Mutating a nanobody against a Eubacteriales acyl carrier protein

Our target, an acyl carrier protein from Eubacteriales: MLEEKIKTILCEMQNINPKDITLKTNLIRDIEMSSIEVMNLCGIIEENFDVEILDEDIITIQTVEDIVSYVKGKMENIV

Our starting nanobody, numbered sequentially along the chain: QVQLVESGGGLVQAGGSLRLSCAASGFRRRPRVTYWYRQAPGKEREWVAAIDRSGSITEYADSVKGRFTISRDNAKNTVYLQMNSLKPEDTAVYYCYVDLRDKYWGQGTQVTVSA

The two are predicted to dock like this:
Amino acid sequence: MLEEKIKTILCEMQNINPKDITLKTNLIRDIEMSSIEVMNLCGIIEENFDVEILDEDIITIQTVEDIVSYVKGKMENIV
Amino acid sequence: QVQLVESGGGLVQAGGSLRLSCAASGFRRRPRVTYWYRQAPGKEREWVAAIDRSGSITEYADSVKGRFTISRDNAKNTVYLQMNSLKPEDTAVYYCYVDLRDKYWGQGTQVTVSA
């Protein structure tokens, strides 16, 4: 499942328990990620899923659900 | 194949300056973030600074703010750490670091600051 893979990446990066996050979890407000940490997460996701996250789209990524939807859209458009 | 190679370390008196370089090669995609870490004798590795791929977003540890500047030259695929106003407590091995699918560390470069 794409959702579970993305949650695993985020939790390993931030050293948090997967049980403590949901699709509605906000990266900055709830996890307190900095701008550099959000950028790093985007790079890890690009490498793991072989997608490109456009710089202008990063600012629209606020929740776990936003990441999942963005990556899913990129993967579906490639196919 | 993937390599991070630090250089520019050395011995310097307190108040002096050094410029470290981290040359990167072998990455399929340019990393979105490159970090500098350091490890002093008997201590754990600690974060020092970070820079994004464009070079416009930087972050620093409180202990080095105002003294250290991270920058990059994308044509050379190299990240720099300009260290000014060096203190003996800055003595450490300095590592560049990239976190992608795997964790990539350089071999490190020794910085020694004498009183």

All the structures and binding effects here were computed rather than measured, and they may be mistaken.

1. The first candidate was A50D/R53N/E59D/D99T. Binder A50 lay against target I36, E59 hydrogen-bonded to target S34 and the I36 backbone, and R53 and D99 only grazed the target. This variant was predicted to bind less strongly, so the starting design remained our reference. The shorter D59 lost both hydrogen bonds, and D50 put a charge against the hydrophobic I36. Either could have hurt, but we could not separate the four mutations.

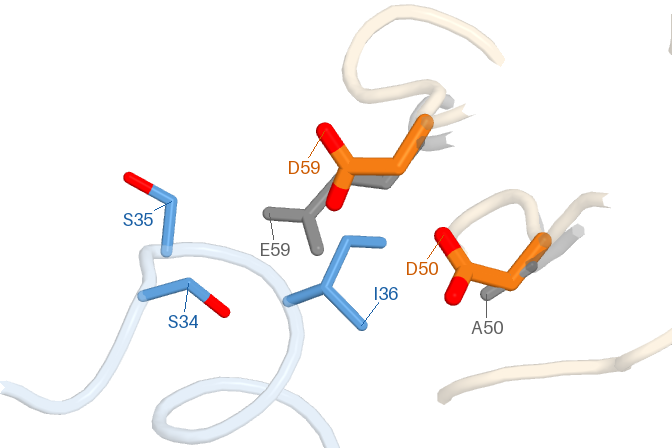
Binder mutations E59D and A50D beside target S34, S35 and I36, with old side chains gray, new ones orange and target residues blue. The close-ups each come from a single predicted structure, whose polar contacts are dashed; the discussion ignores those that don't recur across predictions.

2. Next came Y35W/I57W/D99L/R101I. Binder Y35 touched target I36 and hydrogen-bonded to N40, I57 rested on I36, D99 brushed N40 and I44, and R101 bonded to the E47 backbone. Predicted binding was flat, and the reference stayed. W35 kept the bond to target N40, W57 shifted to S35, M39 and I59, and L99 gained a backbone hydrogen bond to N40, while I101 lost the bond to E47. Gains and losses may have cancelled.

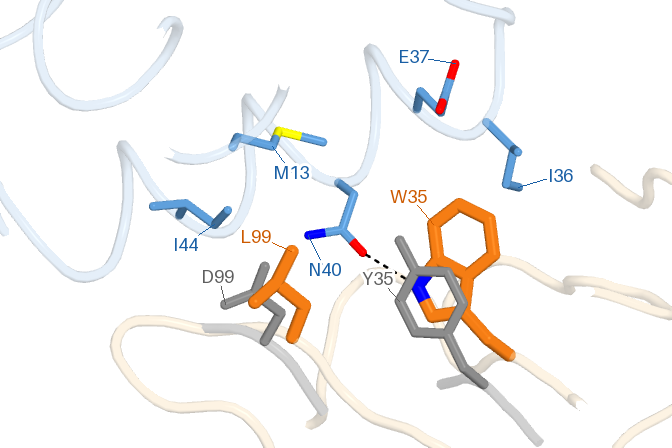
Binder mutations Y35W and D99L near target I36, E37, N40 and I44.

3. D99N changed only the CDR3 aspartate that skimmed target N40 and I44. It made for a better binder in the prediction and became the reference. N99 formed a hydrogen bond to target N40 through its own backbone. Removing a negative charge near this acidic target, with almost no change in size, probably let the loop settle closer.

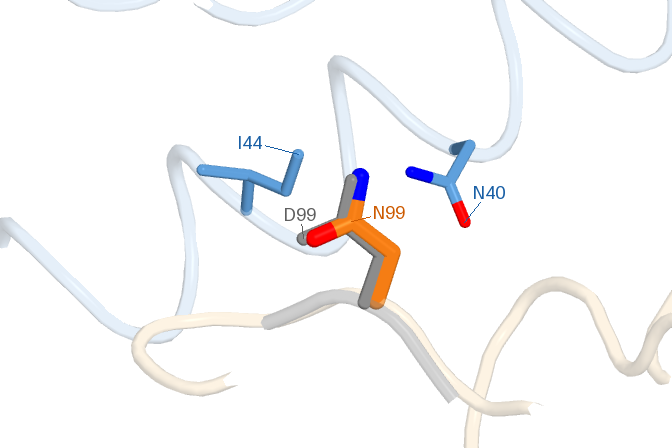
Binder mutation D99N with target N40 and I44.

4. V33A trimmed a CDR1 valine that sat against target I36, M39 and N40. The variant was predicted to bind more strongly, and we carried it forward. A33 touched only N40, but binder R29 and R32 now packed against target E46, and binder E59 gained a hydrogen bond to the target's S35 backbone. The valine may have been holding its neighbors away from the surface.

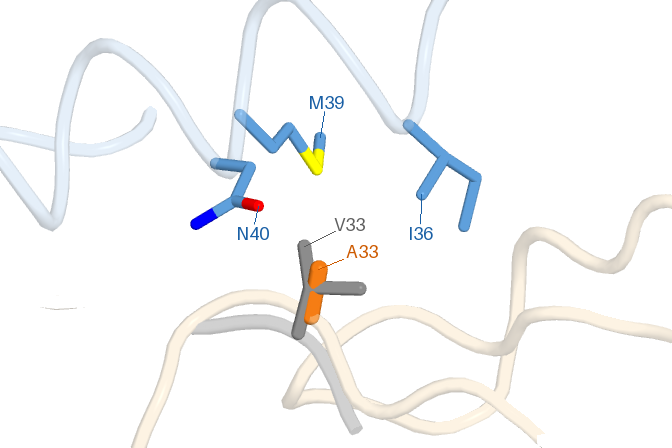
Binder mutation V33A with target I36, M39 and N40.

5. R32M replaced a well-connected arginine. It lay across target M39, C42 and G43, formed salt bridges with E46 and D55, and hydrogen-bonded to the I53 backbone. Predicted binding fell far below the reference. Methionine kept the packing and added target I58, but it could make neither the salt bridges nor the hydrogen bond. This site apparently needed a charged tip as well as a long nonpolar stem.

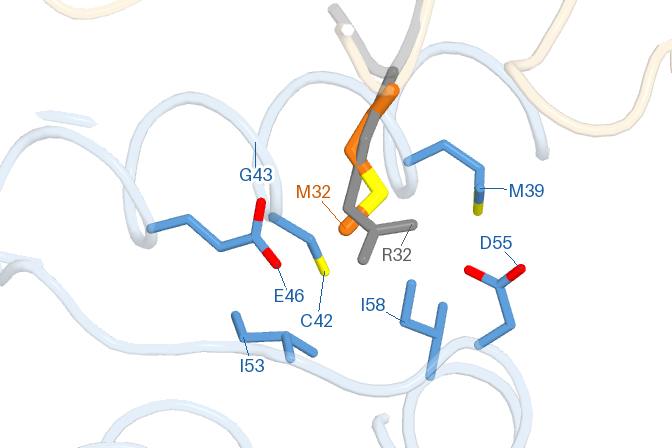
Binder mutation R32M among target M39, C42, G43, E46, I53 and D55.

6. In R28K/R29Y/I51L/N99R, both CDR1 arginines had been salt-bridged to target E47 and D50, I51 had hardly met I36, and N99 had bonded to N40. The result was a worse binder by prediction, and we set it aside. K28 made no lasting contact, Y29 offered packing and a hydrogen bond to target D50, and R99 lay on I44 without the bond to N40. The lost salt bridges were a plausible cause, though not an isolated one.

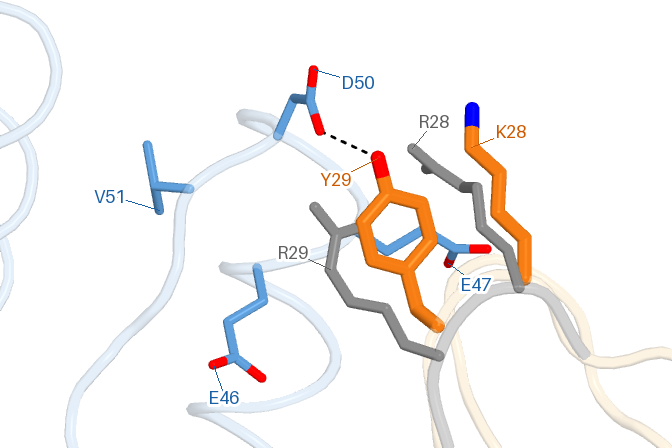
Binder mutations R29Y and R28K near target E46, E47 and D50.

7. K103R altered a CDR3 lysine that had no consistent contact with the target. The variant was expected to bind about as strongly, so the reference kept its lysine. The arginine did reach the backbone of target E12, but a hydrogen bond at the exposed rim probably gains little over one made with water.

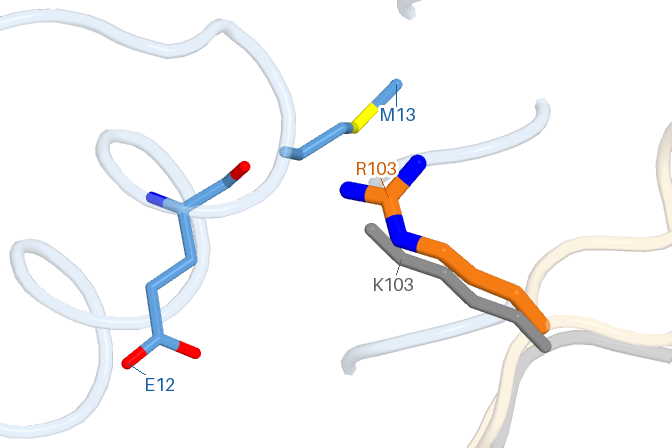
Binder mutation K103R near target E12 and M13.

8. Now take R29Y/E59H/N99F/L100K. Binder R29 paired with target E47 and D50, E59 bonded to the stretch from S34 to I36, N99 bonded to N40, and L100 leaned on E47. Predicted binding dropped steeply against the reference. The modelled complex was too uncertain to read contacts from. Changing several polar anchors together may have been too much, but we could not single one out.

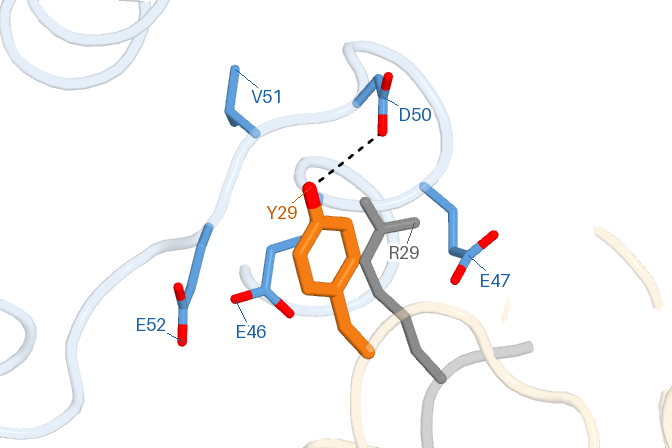
Binder mutation R29Y near target E46, E47, D50 and V51.

9. A33L/Y35F/D52N/R101K involved two binder residues touching target N40, A33 and Y35, along with D52 on target M39 and R101 at the E47 backbone. It made for a far worse predicted binder and was dropped. No reliable binding arrangement emerged. Leucine added bulk where trimming had helped, and phenylalanine lacked the tyrosine's hydrogen-bonding hydroxyl, but both explanations remained guesses.

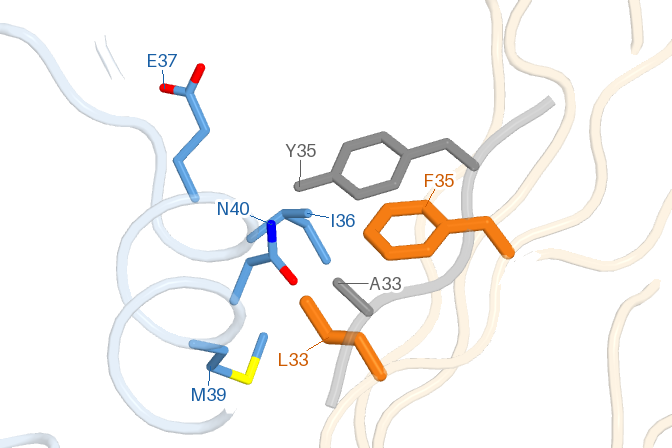
Binder mutations A33L and Y35F near target I36, M39 and N40.

10. L100F put an aromatic ring in place of the leucine resting on target E47. This variant was predicted to bind much less strongly, and it was not kept. F100 still packed against E47, and binder R29 even gained a hydrogen bond to the target's V51 backbone, so the contacts did not explain the drop. A large, wholly nonpolar ring may be a poor neighbor for a carboxylate.

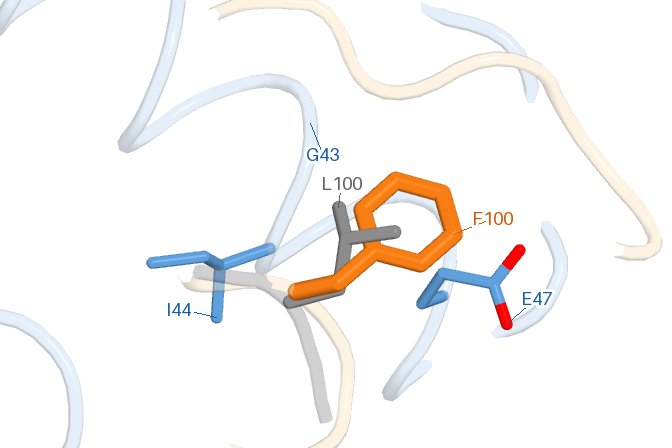
Binder mutation L100F with target G43, I44 and E47.

11. E59F replaced the CDR2 glutamate that hydrogen-bonded to target S34 and the backbone of S35 and I36. Computed binding went sharply down relative to the reference, and the nanobody could no longer be placed with confidence. The first turn of a helix exposes backbone NH groups that welcome a carboxylate. Phenylalanine could not accept those bonds, and the aspartate we saw earlier was probably too short to reach them.

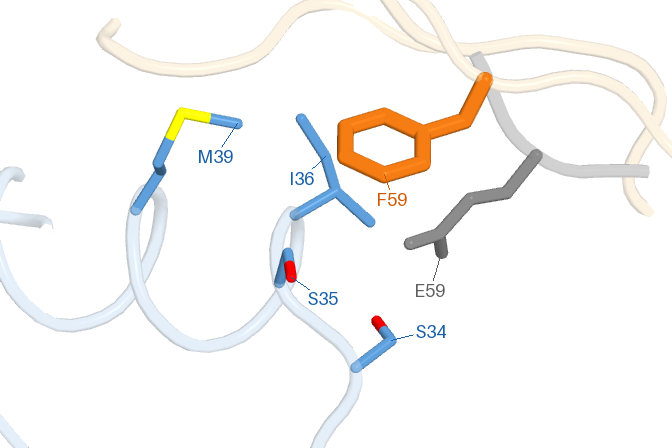
Binder mutation E59F near target S34, S35 and I36.

12. A50F enlarged the small CDR2 residue lying against target I36. By prediction, it made for a far worse binder, so alanine stayed. We had no trustworthy structure to inspect. The likely reading was that I36 already filled the space above the alanine, leaving no room for a ring, however hydrophobic.

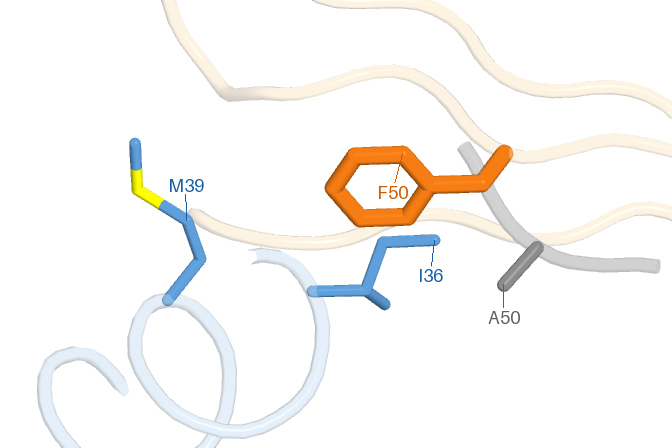
Binder mutation A50F near target I36 and M39.

13. A33T took us back to the alanine touching target N40. The variant was predicted to bind far less strongly, and the reference held. Threonine added a hydrogen bond to the N40 backbone, but binder E59 lost its bonds to the target's S35 and I36 backbone, and binder R32 lost its packing on E46. Like the original valine, this branched side chain seemed to get in the way of its neighbors.

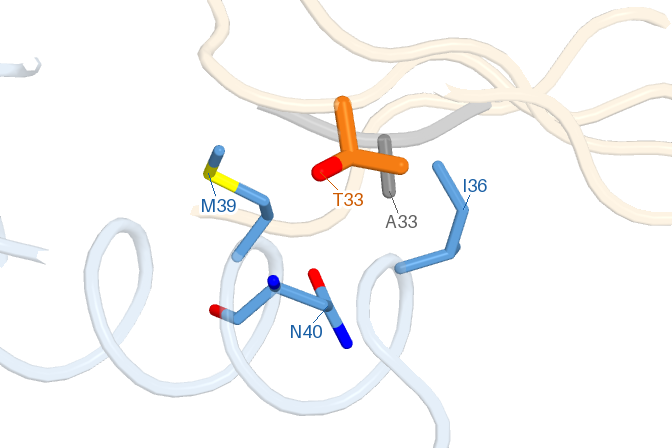
Binder mutation A33T with target I36, M39 and N40.

14. Then came T34Q/I57L/L100H/D102L. Binder I57 touched target I36 and M39, L100 touched E47, and neither T34 nor D102 had a regular partner on the target. Predicted binding went up, and this candidate became the reference. H100 both packed on target E47 and hydrogen-bonded to it, L57 kept only I36, and Q34 and L102 stayed out of contact. Binder N99 also settled against target I44. The new hydrogen bond was an attractive explanation, but this candidate alone could not establish it.

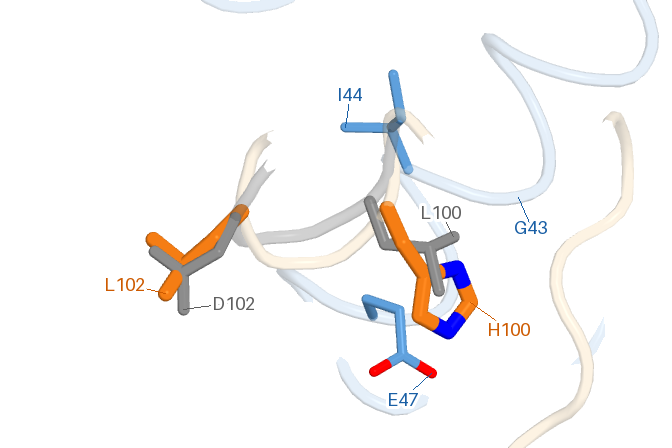
Binder mutations L100H and D102L, shown with target G43, I44 and E47.

15. H100L reversed just one of those mutations, removing the histidine bonded to target E47. It made for a worse predicted binder, so histidine stayed. Leucine packed on target G43 instead, and binder R29 lost its packing on E47. This comparison did isolate a contribution from H100. Its polar ring probably suited the glutamate in a way that neither leucine nor phenylalanine could.

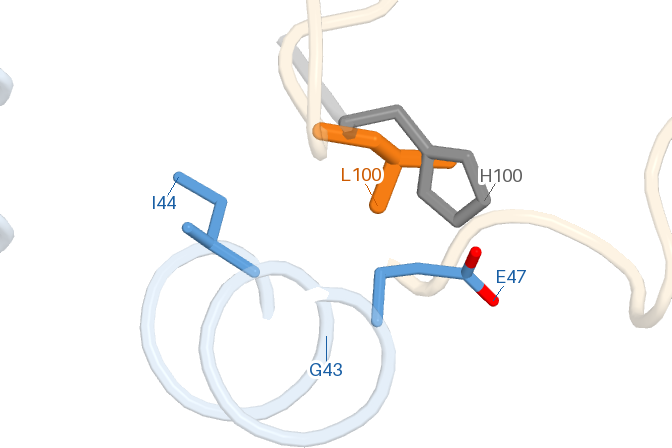
Binder mutation H100L with target G43, I44 and E47.

16. N99Y replaced the asparagine that touched target I44 and bonded through its backbone to N40. The variant was expected to bind much less strongly and was not adopted. Tyrosine packed against target M13 and I44, but the bond to N40 was gone, as it had been with arginine. Leucine had made that bond, so a very long or bulky side chain may push the backbone out of position.

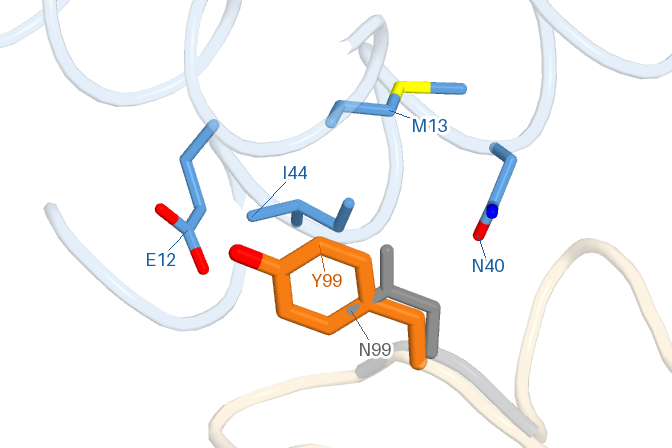
Binder mutation N99Y near target M13, N40 and I44.

17. R101G removed a side chain that, in this reference, simply lay against target E47. Predicted binding stayed about level, and the reference was unchanged. Glycine made only glancing contact with target I44 and N48, while binder R28 picked up a salt bridge to E47. Either R101 contributed little, or R28 made up for its absence.

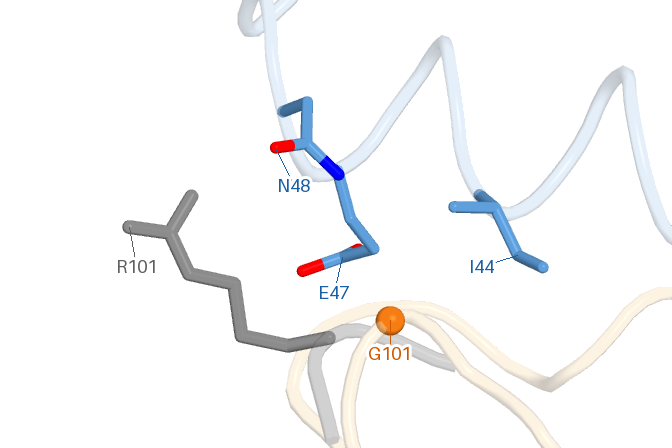
Binder mutation R101G near target I44, E47 and N48.

18. R32K kept the positive charge at the position that bridged target E46 and D55 and bonded to the I53 backbone. It made for a worse binder in the calculation, so arginine stayed. Lysine retained all of those interactions and also touched target I58, leaving no lost contact to blame. Arginine's broad, flat tip may engage several partners with better geometry. Still, the predicted penalty was smaller than it had been for uncharged methionine.

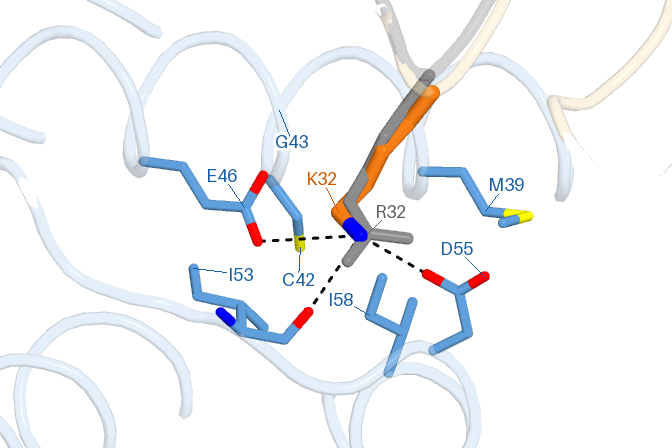
Binder mutation R32K among target M39, G43, E46, I53 and D55.

19. I51Y changed a CDR2 residue that scarcely reached target I36. This variant was predicted to bind far less strongly and was left behind. Tyrosine made just as little contact, and binder L57 gained some packing on target S35, so the contacts offered no explanation. This position usually faces into a nanobody's core, where a larger ring could disturb the support for the loop.

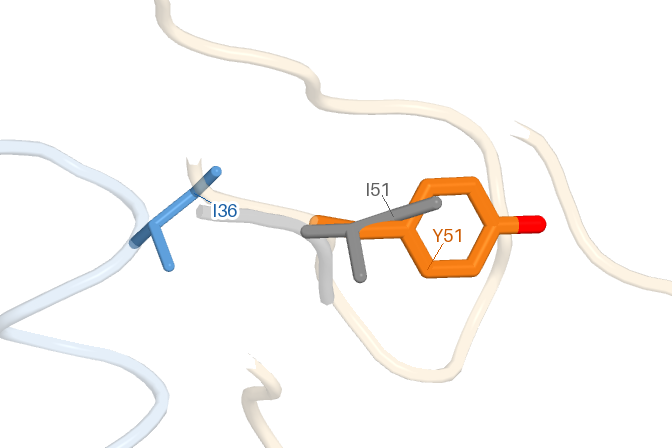
Binder mutation I51Y near target I36.

The best design overall was therefore candidate 14, carrying V33A/T34Q/I57L/D99N/L100H/D102L. It was predicted to bind far better than the starting nanobody, with a confidently modelled interface.

Its sequence: QVQLVESGGGLVQAGGSLRLSCAASGFRRRPRAQYWYRQAPGKEREWVAAIDRSGSLTEYADSVKGRFTISRDNAKNTVYLQMNSLKPEDTAVYYCYVNHRLKYWGQGTQVTVSA

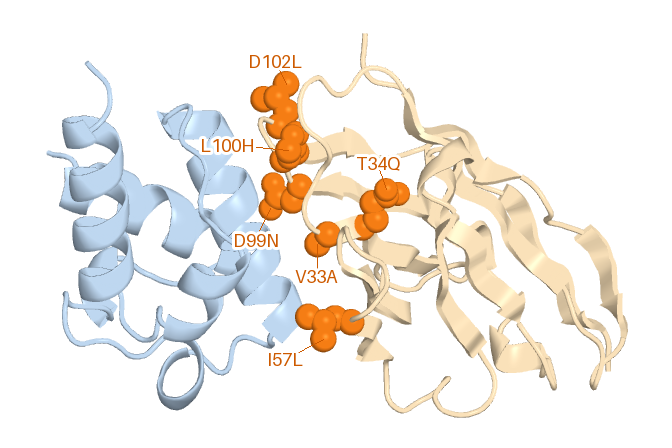
The whole final complex, with the target pale blue, the binder pale orange and side chains that differ from the start as orange spheres.

So what did this target want? The predictions favored polar and charged partners along its acidic helical face. Binder position 32 did best as arginine, spanning target E46 and D55, while R29 paired with target E47 and D50 and H100 hydrogen-bonded to E47. At the other end of that helix, they favored a glutamate at binder position 59, long enough to reach target S34 and the I36 backbone.

In between, the predictions favored a close fit: alanine at binder positions 33 and 50, against target N40 and I36, and a compact, neutral asparagine at 99, its backbone bonded to N40. Binder Y35 also bonded to N40 and L57 covered I36, though neither position was tested alone. Binder positions 101 and 103 looked more forgiving.

What the predictions disfavored was losing the charge at binder position 32, a branched side chain at 33, and phenylalanine or tyrosine where each was tried at 50, 51, 59, 99 and 100. An added contact was no guarantee of stronger predicted binding, especially when it came at the cost of these polar anchors.